# Redesigning an antibody Fv against a bacterial ABM domain-containing protein, one mutant at a time

The target is an ABM domain-containing protein from bacteria; its sequence is MSVHVLIERRFKGSPYPEHLQAIANFRIRAMEQGGYIRGETFVSREDPREVLVLSVWSSAEQWEKWLACEERRKLEEEMAAYLDGDSRIRVLRMAADYVSEAYSAGAGGE

The binder is an antibody Fv, and the starting VH and VL are VH: EVQLQQSGAELVKPGASVKLSCTASGFTISKYRMHWVKQRPEQGLEWIGRIAAVHDNTKYDPKFQGKATITADTSSNAAYLQLSSLTSEDTAVYFCARGYIGFDYWGQGTLVTVSS VL: DIVLTQSPASLAVSLGQRATISCRASESLDEGYDKYLHWYQQKPGQPPKLLIYRNKYLDSGIPTRFSGSGSRTDFTLTINPVEADDVATYYCQQSKTDVRAFGGGTKLEIK

In silico complex, binder last:
């Protein structure tokens, strides 16, 4: 079951080349992992220091393998130097997938 | 090899100030968060605060606000902890540490003894 | 501020047996699947050493006999089997908030 991973970051200053390179390093390495499907990076219109990354993974297990990777940990540690606070990570399921699982058709009903 | 080397033990009088240093080798402090942690004799660990040196971005536990000042010098690759208006309650070992997801490297600690 | 309460304050465990150390937080340390709870070992005269980050991931070089479990406000460090080298004080630490906090510590002895 695929998952959507939302990462919120607030940078101390405006996101310029060094910050964009750090974000690009995350994406490049994530794209090399098994289970990565796609991702996009968003910058808040109200406050350009707020950056949101949305990625899609084939399963929670593939995301957790990447999250546990020492290489990712090192990148996250280095990213923290530019942040005004801590990164916030949320792992989400599509609502349609949740509803589909809840409405099993296995009993031959209807 | 990553190492954090702290300055030597300090014996100081009540009311004085002291500045402790933590010098990094094997990494550049401007690329990491640096923390200071207090441990009184036979007591647990107390987080004092941290600095992200690239923007002098500091954060302190409220109980150390006004007591502790954390700074960094990227040219000497060092972080500093200044403690002011020292009292006997400030007698402790002070550790520096690196990290964001857990503190993966620690200095050896600096003993500060406040006595009359 | 988030308060961490460790229990027991000390325990004695026979070599080869299981040690279980509890850390309870005043607020949930979960953020989705992530647990913002870390474990450290400190031997006398030494700085703390990171064992486990984000509740379940071993730091580099830490043996698999150390493991973390739990969620929300209740977390457990398990040492199985306990070895002589494990005599130390163990601390939990939360990083859910920018102001970090440590638990009071749990001293492990061999009986």
């Amino acid at each position: 079951m695929s998952v959507h991973v939302l990462i919120e970051r607030r940078f101390k200053g405006s996101p310029y080349p060094e910050h964009l390179q750090a974000i690009a390093n995350f994406r490049i390495r994530a794209m090399e992992q098994g289970g990565y499907i796609r991702g996009e990076t968003f910058v808040s219109r109200e406050d350009p220091r707020e950056v949101l990354v949305l990625s899609v993974w084939s399963s929670a297990e593939q995301w957790e393998k990447w999250l546990a990777c020492e290489e990712r940990r090192k990148l996250e540690e280095e990213m923290a130097a530019y942040l005004d606070g801590d990164s916030r990570i949320r792992v989400l399921r599509m609502a349609a997938d949740y509803v589909s699982e809840a409405y099993s058709a296995g009993a031959g009903g209807e | 090899e990553v190492q954090l080397q702290q300055s030597g033990a300090e014996l100081v009088k009540p009311g004085a100030s002291v500045k402790l240093s933590c010098t990094a080798s094997g990494f550049t402090i401007s690329k990491y968060r640096m923390h200071w942690v207090k441990q009184r004799p036979e007591q647990g660990l107390e987080w004092i605060g941290r600095i992200a040196a690239v923007h002098d971005n500091t954060k302190y536990d409220p109980k150390f606000q006004g007591k502790a000042t954390i700074t960094a010098d990227t040219s000497s690759n060092a972080a500093y902890l200044q403690l002011s208006s020292l009292t006997s309650e400030d007698t402790a070992v002070y550790f520096c540490a690196r990290g964001y997801i857990g503190f993966d490297y620690w200095g050896q600690g600096t003993l500060v003894t406040v006595s009359s | 501020d988030i308060v961490l309460t460790q229990s027991p304050a000390s325990l004695a465990v026979s070599l080869g047996q299981r040690a279980t150390i509890s850390c309870r937080a005043s607020e949930s340390l979960d953020e989705g699947y992530d647990k913002y709870l870390h474990w450290y070992q400190q031997k006398p005269g030494q700085p703390p050493k990171l064992l486990i980050y984000r509740n379940k991931y071993l730091d580099s070089g830490i043996p698999t006999r150390f493991s973390g479990s739990g969620s929300r406000t209740d977390f457990t460090l398990t040492i199985n089997p306990v070895e002589a080298d494990d005599v130390a004080t163990y601390y939990c630490q939360q990083s859910k908030t920018d102001v970090r906090a440590f638990g009071g510590g749990t001293k492990l002895e061999i009986k």

Every structure here is a model, and every effect on binding is a calculated prediction, not a laboratory measurement. Residues are numbered sequentially along each chain, and "the template" is the best design so far, which each mutant is built from and compared with.

## 1. VH Gly99 to Asn, with VL Ser95 to Asp

Both substitutions sit in third CDR loops. In the template, VH Gly99 comes only lightly near target Glu77, a helix residue, and VL Ser95 is similarly marginal beside target Asp86, in a loop.

This mutant scores far below the template, which stays unchanged. The model no longer settles on a placement for the binder, so there are no new contacts to read. One plausible factor is bulk: Asn puts a side chain where glycine has none. The pair was changed together, so the blame can't be divided.

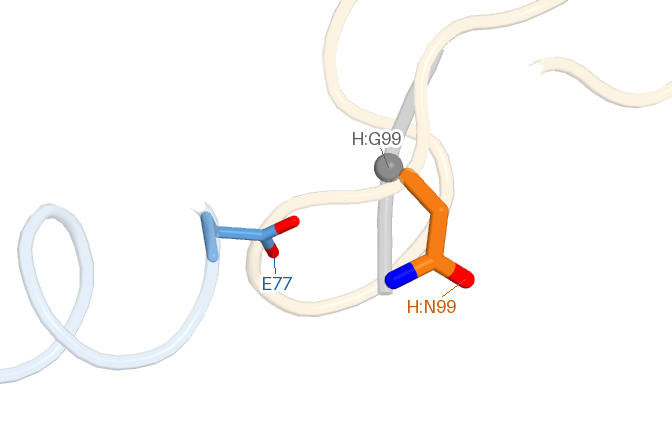
Close-up of VH Gly99 to Asn laid onto the earlier design's pose, with the old side chain in gray, the new one in orange and target Glu77 in blue. The close-ups each come from a single predicted structure, whose polar contacts are dashed; the text counts only contacts that most of the models share.

## 2. VH His55 to Phe, with VH Gly99 to Arg

VH His55, in CDR-H2, packs against target Lys12, a loop residue. VH Gly99 is the same lightly placed CDR-H3 glycine as before, here replaced by a long, positively charged side chain.

Together the substitutions are predicted to be severely damaging, and the template is kept. Once again the binder has no reliable placement. Arg99 adds even more bulk than Asn did, which may contribute, but this mutant can't show whether Phe55 would be acceptable by itself.

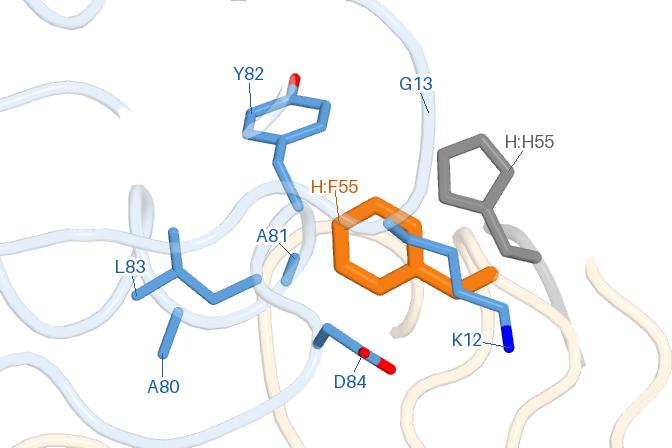
Close-up of VH His55 to Phe laid onto the earlier design's pose, with target residues including Lys12, Tyr82 and Asp84.

## 3. VH His55 to Tyr, with VL Tyr57 to Glu

The same CDR-H2 histidine on Lys12 now becomes tyrosine. In CDR-L2, VL Tyr57, which packs on target Ala68 in a helix, becomes glutamate.

Computed binding goes up, and both substitutions carry forward into the new template. VH Tyr55 packs on Lys12 and also on target Tyr82, while VL Glu57 still packs on Ala68. Elsewhere, the side chains of VH Arg50 and VH Asn57 gain hydrogen bonds to the backbone of Asp84, and that of VL Glu31 gains one to the backbone of Ile89. A likely contributor is the larger aromatic ring of Tyr55, which can cover more of the target, though the pair shares the credit.

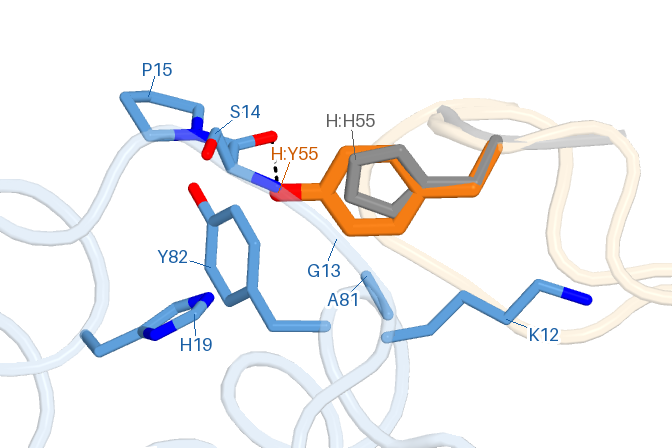
Close-up of VH His55 to Tyr, with target residues including Lys12, His19 and Tyr82.

## 4. VH Asn57 to Asp, with VH Tyr100 to Lys

VH Asn57, in CDR-H2, packs on target Lys12, and its side chain hydrogen-bonds to the backbone of Leu83 and Asp84. VH Tyr100, in CDR-H3, packs on Glu76, Ala80 and Asp86. Its side chain bonds to the backbone of Ser87, and its own backbone bonds to Glu77.

The mutant is expected to reduce affinity sharply, so the template stands. No dependable pose remains to explain the drop. Replacing Tyr100 removes an aromatic ring from a busy contact point, a reasonable suspect, but the Asn57 change is equally unseparated.

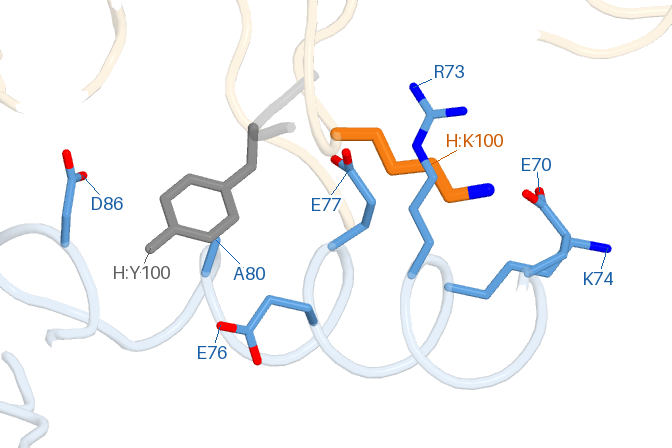
Close-up of VH Tyr100 to Lys laid onto the earlier design's pose, with target residues including Glu76, Glu77, Ala80 and Asp86.

## 5. VL Asp98 to Glu

This is a single substitution in CDR-L3. VL Asp98 sits near target Asp86, so two negative charges face each other. Glutamate keeps the charge and lengthens the side chain.

It is computed to be strongly favorable, a large gain, and VL Glu98 joins the template. The new side chain packs on target Gly85 and hydrogen-bonds to the backbone of Asp86, although the like charges remain close. Two contacts disappear: VL Glu31 with the Ile89 backbone, and VL Arg54 with Leu67. The extra length probably lets Glu98 reach contacts that Asp98 can't, and since nothing else changed, the gain belongs to this position.

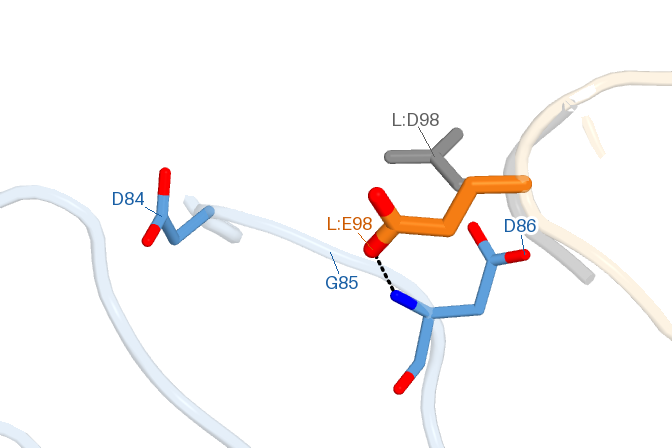
Close-up of VL Asp98 to Glu, with target residues Asp84, Gly85 and Asp86.

## 6. VH Arg50 to Pro, with VL Ser95 to Ile

The side chain of VH Arg50, in CDR-H2, hydrogen-bonds to the backbone of target Asp84. VL Ser95 remains a marginal neighbor of Asp86.

Computed binding goes down steeply, and neither substitution is kept. The predicted complex loses its defined arrangement. Proline can't replace the hydrogen bond made by the arginine side chain, which may be part of the cost. Whether Ile95 adds to it is unresolved.

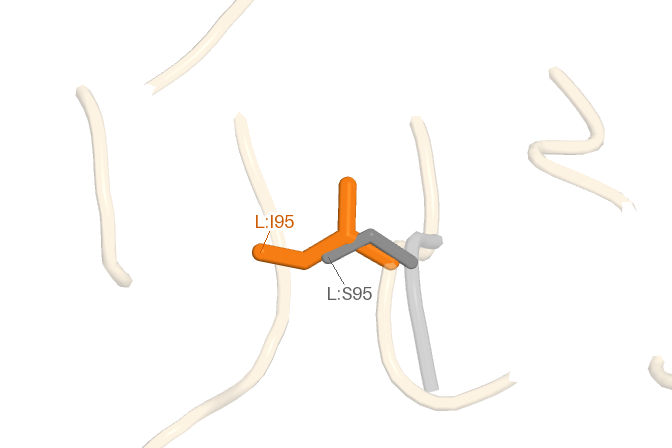
Close-up of VL Ser95 to Ile laid onto the earlier design's pose, with no target residue close enough to be drawn.

## 7. VH Tyr100 to Gly, with VL Ser95 to Lys

In the current template, VH Tyr100 packs on target Glu76, Glu77, Ala80 and Asp86, and keeps its hydrogen bonds to Glu77 and to the Ser87 backbone. VL Ser95 still makes little contact.

The mutant scores far below the template, which therefore doesn't change. There is no trustworthy pose for it. Glycine strips away the whole tyrosine side chain and its packing, a likely source of trouble, though Lys95 came along and can't be cleared.

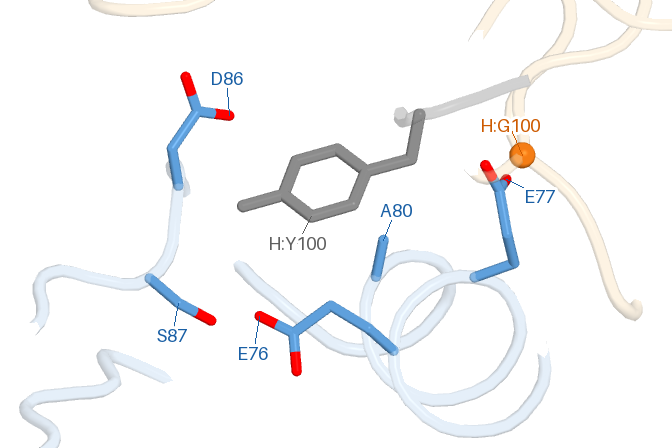
Close-up of VH Tyr100 to Gly laid onto the earlier design's pose, with target residues Glu76, Glu77, Ala80, Asp86 and Ser87.

## 8. VH Val54 to Ile

VH Val54, in CDR-H2, packs on target Tyr82. Isoleucine is slightly larger and just as nonpolar.

The substitution is predicted to be tolerated, with binding about level, so the template keeps Val54. Ile54 packs on Tyr82 just as valine does. The likely reading is that one nonpolar side chain stands in for another here, and the small increase in size buys nothing noticeable.

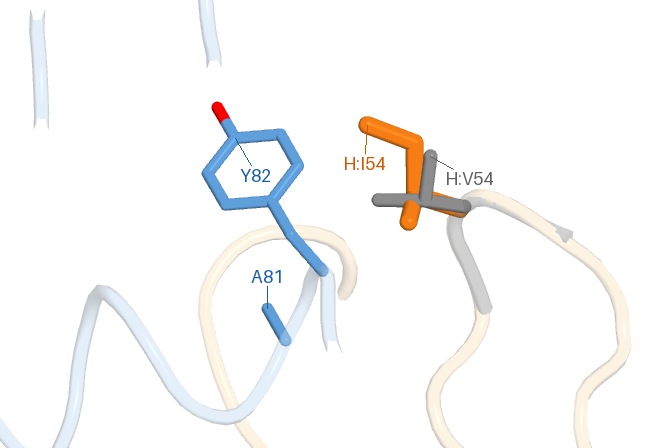
Close-up of VH Val54 to Ile, with target residues Ala81 and Tyr82.

## 9. VH Ser30 to Ile, with VH Asn57 to Tyr

VH Ser30, in CDR-H1, only skims target Ala81. VH Asn57 has the more substantial role, packing on Lys12 and using its side chain to bond to the backbone of Leu83 and Asp84.

This pair is computed to be very unfavorable, and the template survives intact. The model finds no convincing placement. Tyrosine is much bulkier than asparagine and may not fit the same small polar role, but Ile30 was introduced at the same time.

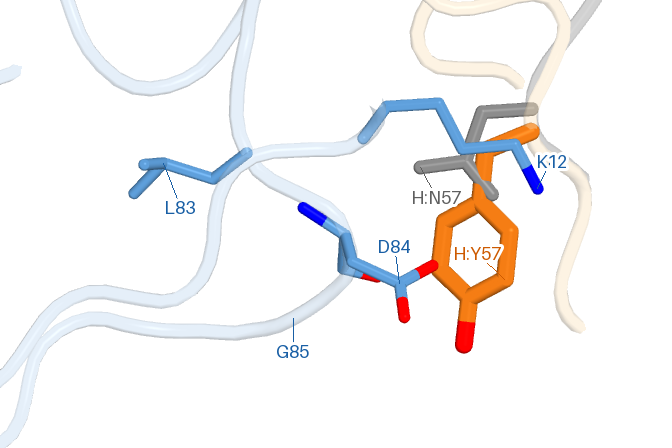
Close-up of VH Asn57 to Tyr laid onto the earlier design's pose, with target residues Lys12, Leu83, Asp84 and Gly85.

## 10. VH Arg33 to Thr, with VH Ala52 to Ser

VH Arg33, in CDR-H1, forms a salt bridge with target Asp86, packs on Ala80, and hydrogen-bonds through its side chain to the backbone of Ala80 and Gly85. VH Ala52, in CDR-H2, packs on Ala81.

The two substitutions are predicted to be heavily damaging, so Arg33 and Ala52 both stay. The binder's position is no longer well defined. Threonine has no positive charge to pair with Asp86, which is the most obvious loss, but the effect of Ser52 isn't isolated.

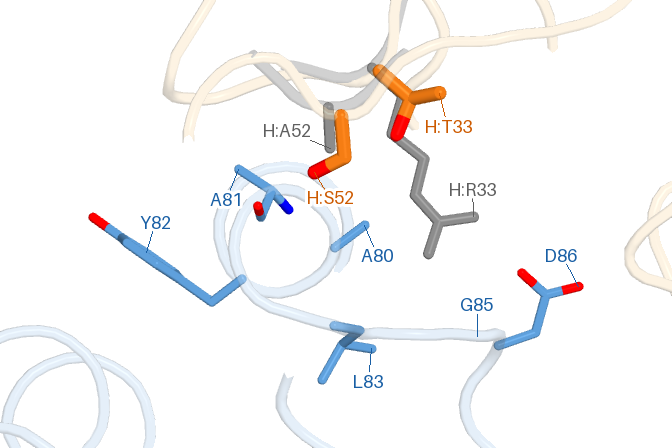
Close-up of VH Arg33 to Thr and VH Ala52 to Ser laid onto the earlier design's pose, with target residues including Ala80, Ala81, Gly85 and Asp86.

## 11. VL Tyr33 to Lys

This single substitution is in CDR-L1. VL Tyr33 packs on target Ala60, Trp63 and Glu64, all in a helix, and on Val91 in a strand.

Affinity is expected to fall by a large margin, and Tyr33 stays in the template. Here the pose does hold, so the loss can be seen: Lys33 has only a faint contact with Glu64. New packing of VH Tyr32 on Glu77 and VL Arg54 on Leu67 doesn't make up for it. A charged, flexible lysine is probably a poor substitute for an aromatic ring on this largely nonpolar patch.

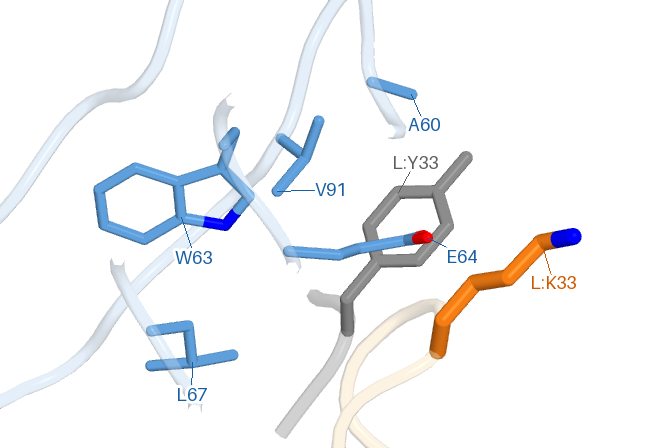
Close-up of VL Tyr33 to Lys, with target residues Ala60, Trp63, Glu64, Leu67 and Val91.

## 12. VH Ile101 to Ala, with VL Glu98 to Asp

VH Ile101, in CDR-H3, packs on target Arg73 and Glu76, and its backbone hydrogen-bonds to Arg73 and Glu77. VL Glu98 packs on Gly85 and bonds to the Asp86 backbone; this substitution returns it to the original aspartate.

The mutant scores far below the template, and both residues are retained. A large drop is already expected from Asp98 alone, given mutant 5. That earlier Asp98 design did keep a definite pose, however, whereas this one doesn't. Shrinking Ile101 may therefore do harm of its own by removing nonpolar bulk, though this is only a hint.

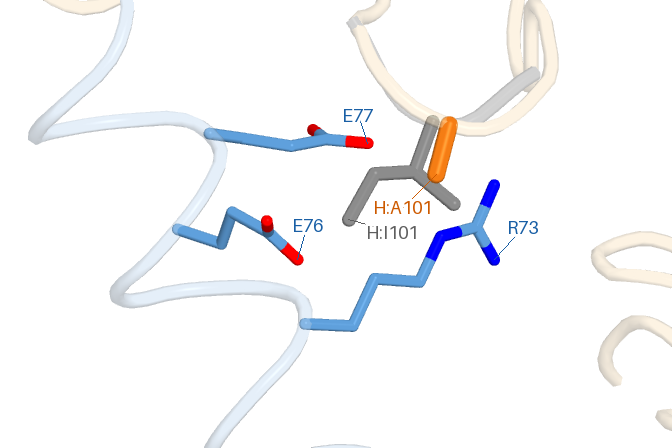
Close-up of VH Ile101 to Ala, with target residues Arg73, Glu76 and Glu77.

## 13. VL Arg54 to Ile, with VL Glu98 to His

VL Arg54, in CDR-L2, lies close to target Arg72, an apparently awkward pairing of positive charges. VL Glu98 has the Gly85 and Asp86 contacts already described.

Removing the like charge doesn't rescue this pair: computed binding goes down dramatically, and the template is unchanged. The model offers no firm pose. Histidine has a different shape and charge from glutamate and may not reproduce its contacts, but Ile54 could also be harmful.

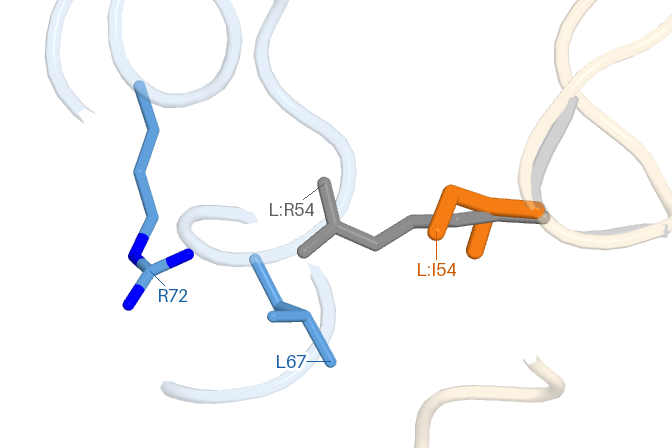
Close-up of VL Arg54 to Ile laid onto the earlier design's pose, with target residues Leu67 and Arg72.

## 14. VH Lys31 to Val, with VH Tyr32 to His

These neighbors in CDR-H1 both sit at the edge of the interface. VH Lys31 lightly approaches target Glu77, Glu78 and Ala81, and VH Tyr32 does the same with Glu77 and Ala81.

The pair is computed to be strongly unfavorable, and neither change is adopted. The pose persists, with the backbone of Val31 hydrogen-bonding to Tyr82 and His32 packing on Tyr82. In exchange, VH Val54 loses its packing on Tyr82 and VL Tyr33 loses Trp63. Valine also gives up a positive charge near two glutamates, a possible factor, but the contacts don't fully account for so large a drop.

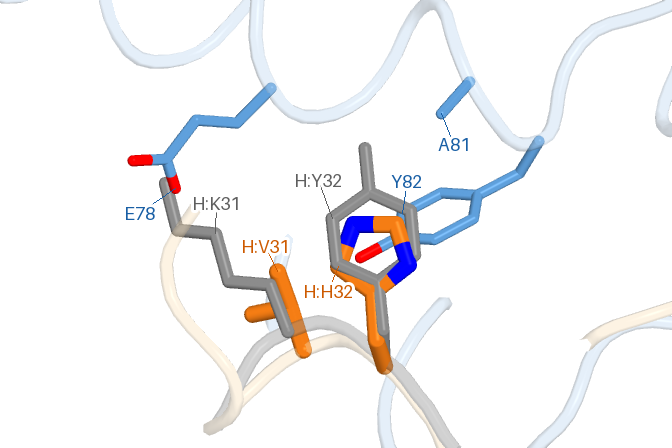
Close-up of VH Lys31 to Val and VH Tyr32 to His, with the old binder laid onto the new pose and target residues Glu78, Ala81 and Tyr82.

## 15. VH Tyr32 to His, with VH Gly99 to Asp

VH Tyr32 to His returns, now joined by a third replacement for VH Gly99. Both template residues are only lightly in touch with Glu77, and Tyr32 also with Ala81.

The combination is predicted to be highly damaging, leaving the template as it was. No stable placement emerges. Asp99 brings both bulk and a negative charge near Glu77, which could plausibly hurt, while His32 remains a second suspect.

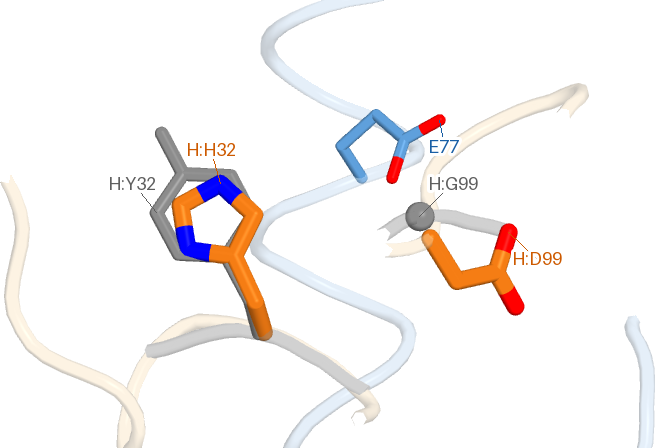
Close-up of VH Tyr32 to His and VH Gly99 to Asp laid onto the earlier design's pose, with target residue Glu77.

## 16. VH Asp104 to Gly, with VL Asp34 to Glu

VH Asp104, in CDR-H3, has slight contact with target Arg73. VL Asp34, in CDR-L1, packs on Leu67.

This mutant scores above the template, a clear gain, and both substitutions are carried forward. VL Glu34 packs on Leu67 and now on Ile89, probably because it is longer. VH Gly104 stays only marginally near Arg73. Elsewhere, VH Tyr32 packs on Glu77 and Glu78, and VH Arg98 forms a salt bridge with Glu77, while the backbones of VH Tyr100 and Ile101 lose their bonds to Glu77. Credit can't be split between the two changes.

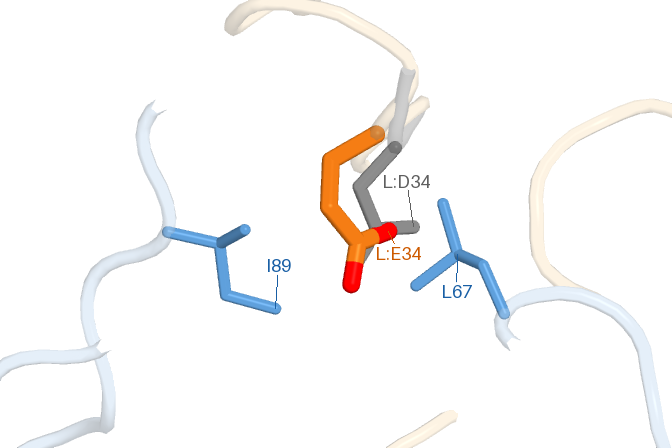
Close-up of VL Asp34 to Glu, with target residues Leu67 and Ile89.

## 17. VH Val54 to Phe, with VL Glu57 to Leu

VH Val54 packs on target Tyr82, and VL Glu57 packs on Ala68.

The pair is predicted to be neutral, so the template keeps Val54 and Glu57. Phe54 packs on Tyr82 and adds Tyr16, Leu57 still packs on Ala68, and VH Tyr55 gains Gly13. Against that, VH Ile101 loses Arg73 and VL Tyr33 loses Trp63. The gains and losses may simply offset each other.

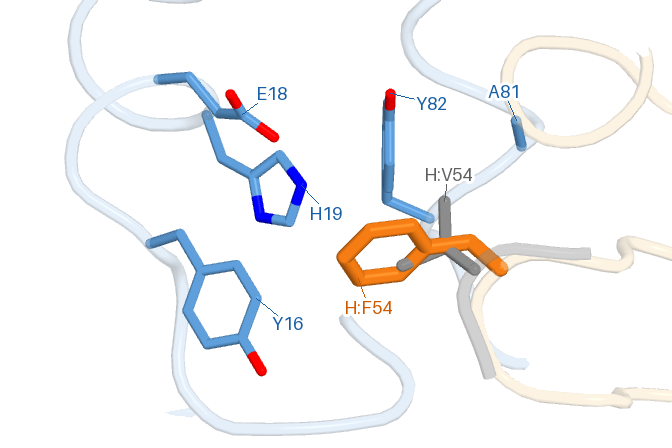
Close-up of VH Val54 to Phe, with target residues including Tyr16, His19 and Tyr82.

## The resulting design

The best design is the mutant from section 16, predicted to bind far better than the start. It carries VH His55 to Tyr and Asp104 to Gly, with VL Asp34 to Glu, Tyr57 to Glu and Asp98 to Glu: VH: EVQLQQSGAELVKPGASVKLSCTASGFTISKYRMHWVKQRPEQGLEWIGRIAAVYDNTKYDPKFQGKATITADTSSNAAYLQLSSLTSEDTAVYFCARGYIGFGYWGQGTLVTVSS VL: DIVLTQSPASLAVSLGQRATISCRASESLDEGYEKYLHWYQQKPGQPPKLLIYRNKELDSGIPTRFSGSGSRTDFTLTINPVEADDVATYYCQQSKTEVRAFGGGTKLEIK

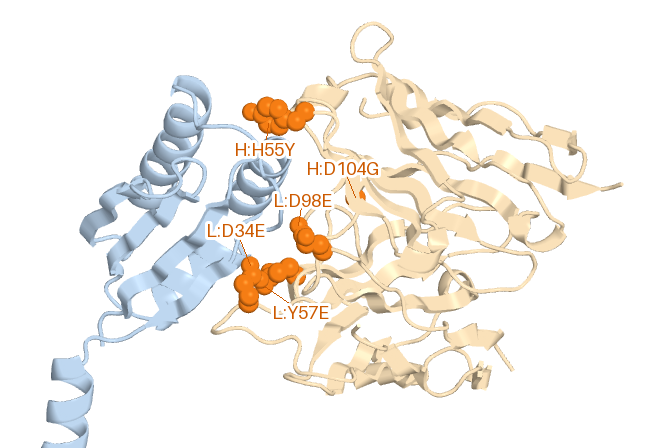
The whole final complex, with the target in pale blue, the binder in pale orange, and the side chains that differ from the start as orange spheres.

## What the predictions favor against this target

The two best-isolated lessons are in VL. Position 33 favors an aromatic side chain against Ala60, Trp63, Glu64 and Val91; lysine is a poor replacement. Position 98 favors glutamate over the shorter aspartate. Packing on Gly85 persists in the final model, but the hydrogen bond to Asp86 doesn't, so that bond shouldn't be treated as essential.

In VH, Arg33 supplies a positive charge for Asp86, Tyr100 a large aromatic surface beside Glu76, Ala80 and Asp86, and Asn57 a compact polar group near Lys12 and Leu83. Keeping all three is the cautious choice, as is keeping Arg50 and Ile101, although every test of these positions included a second change. Tyr at VH 55 and Glu at VL 34 look promising with the same reservation.

VH 54 accepts nonpolar side chains of several sizes against Tyr82, and VL 57 seems similarly permissive beside Ala68. The places to be wary of are VH Gly99 and VL Ser95: three different replacements at each appear only in mutants with severe predicted losses, always alongside another change. They are best left alone until tested singly.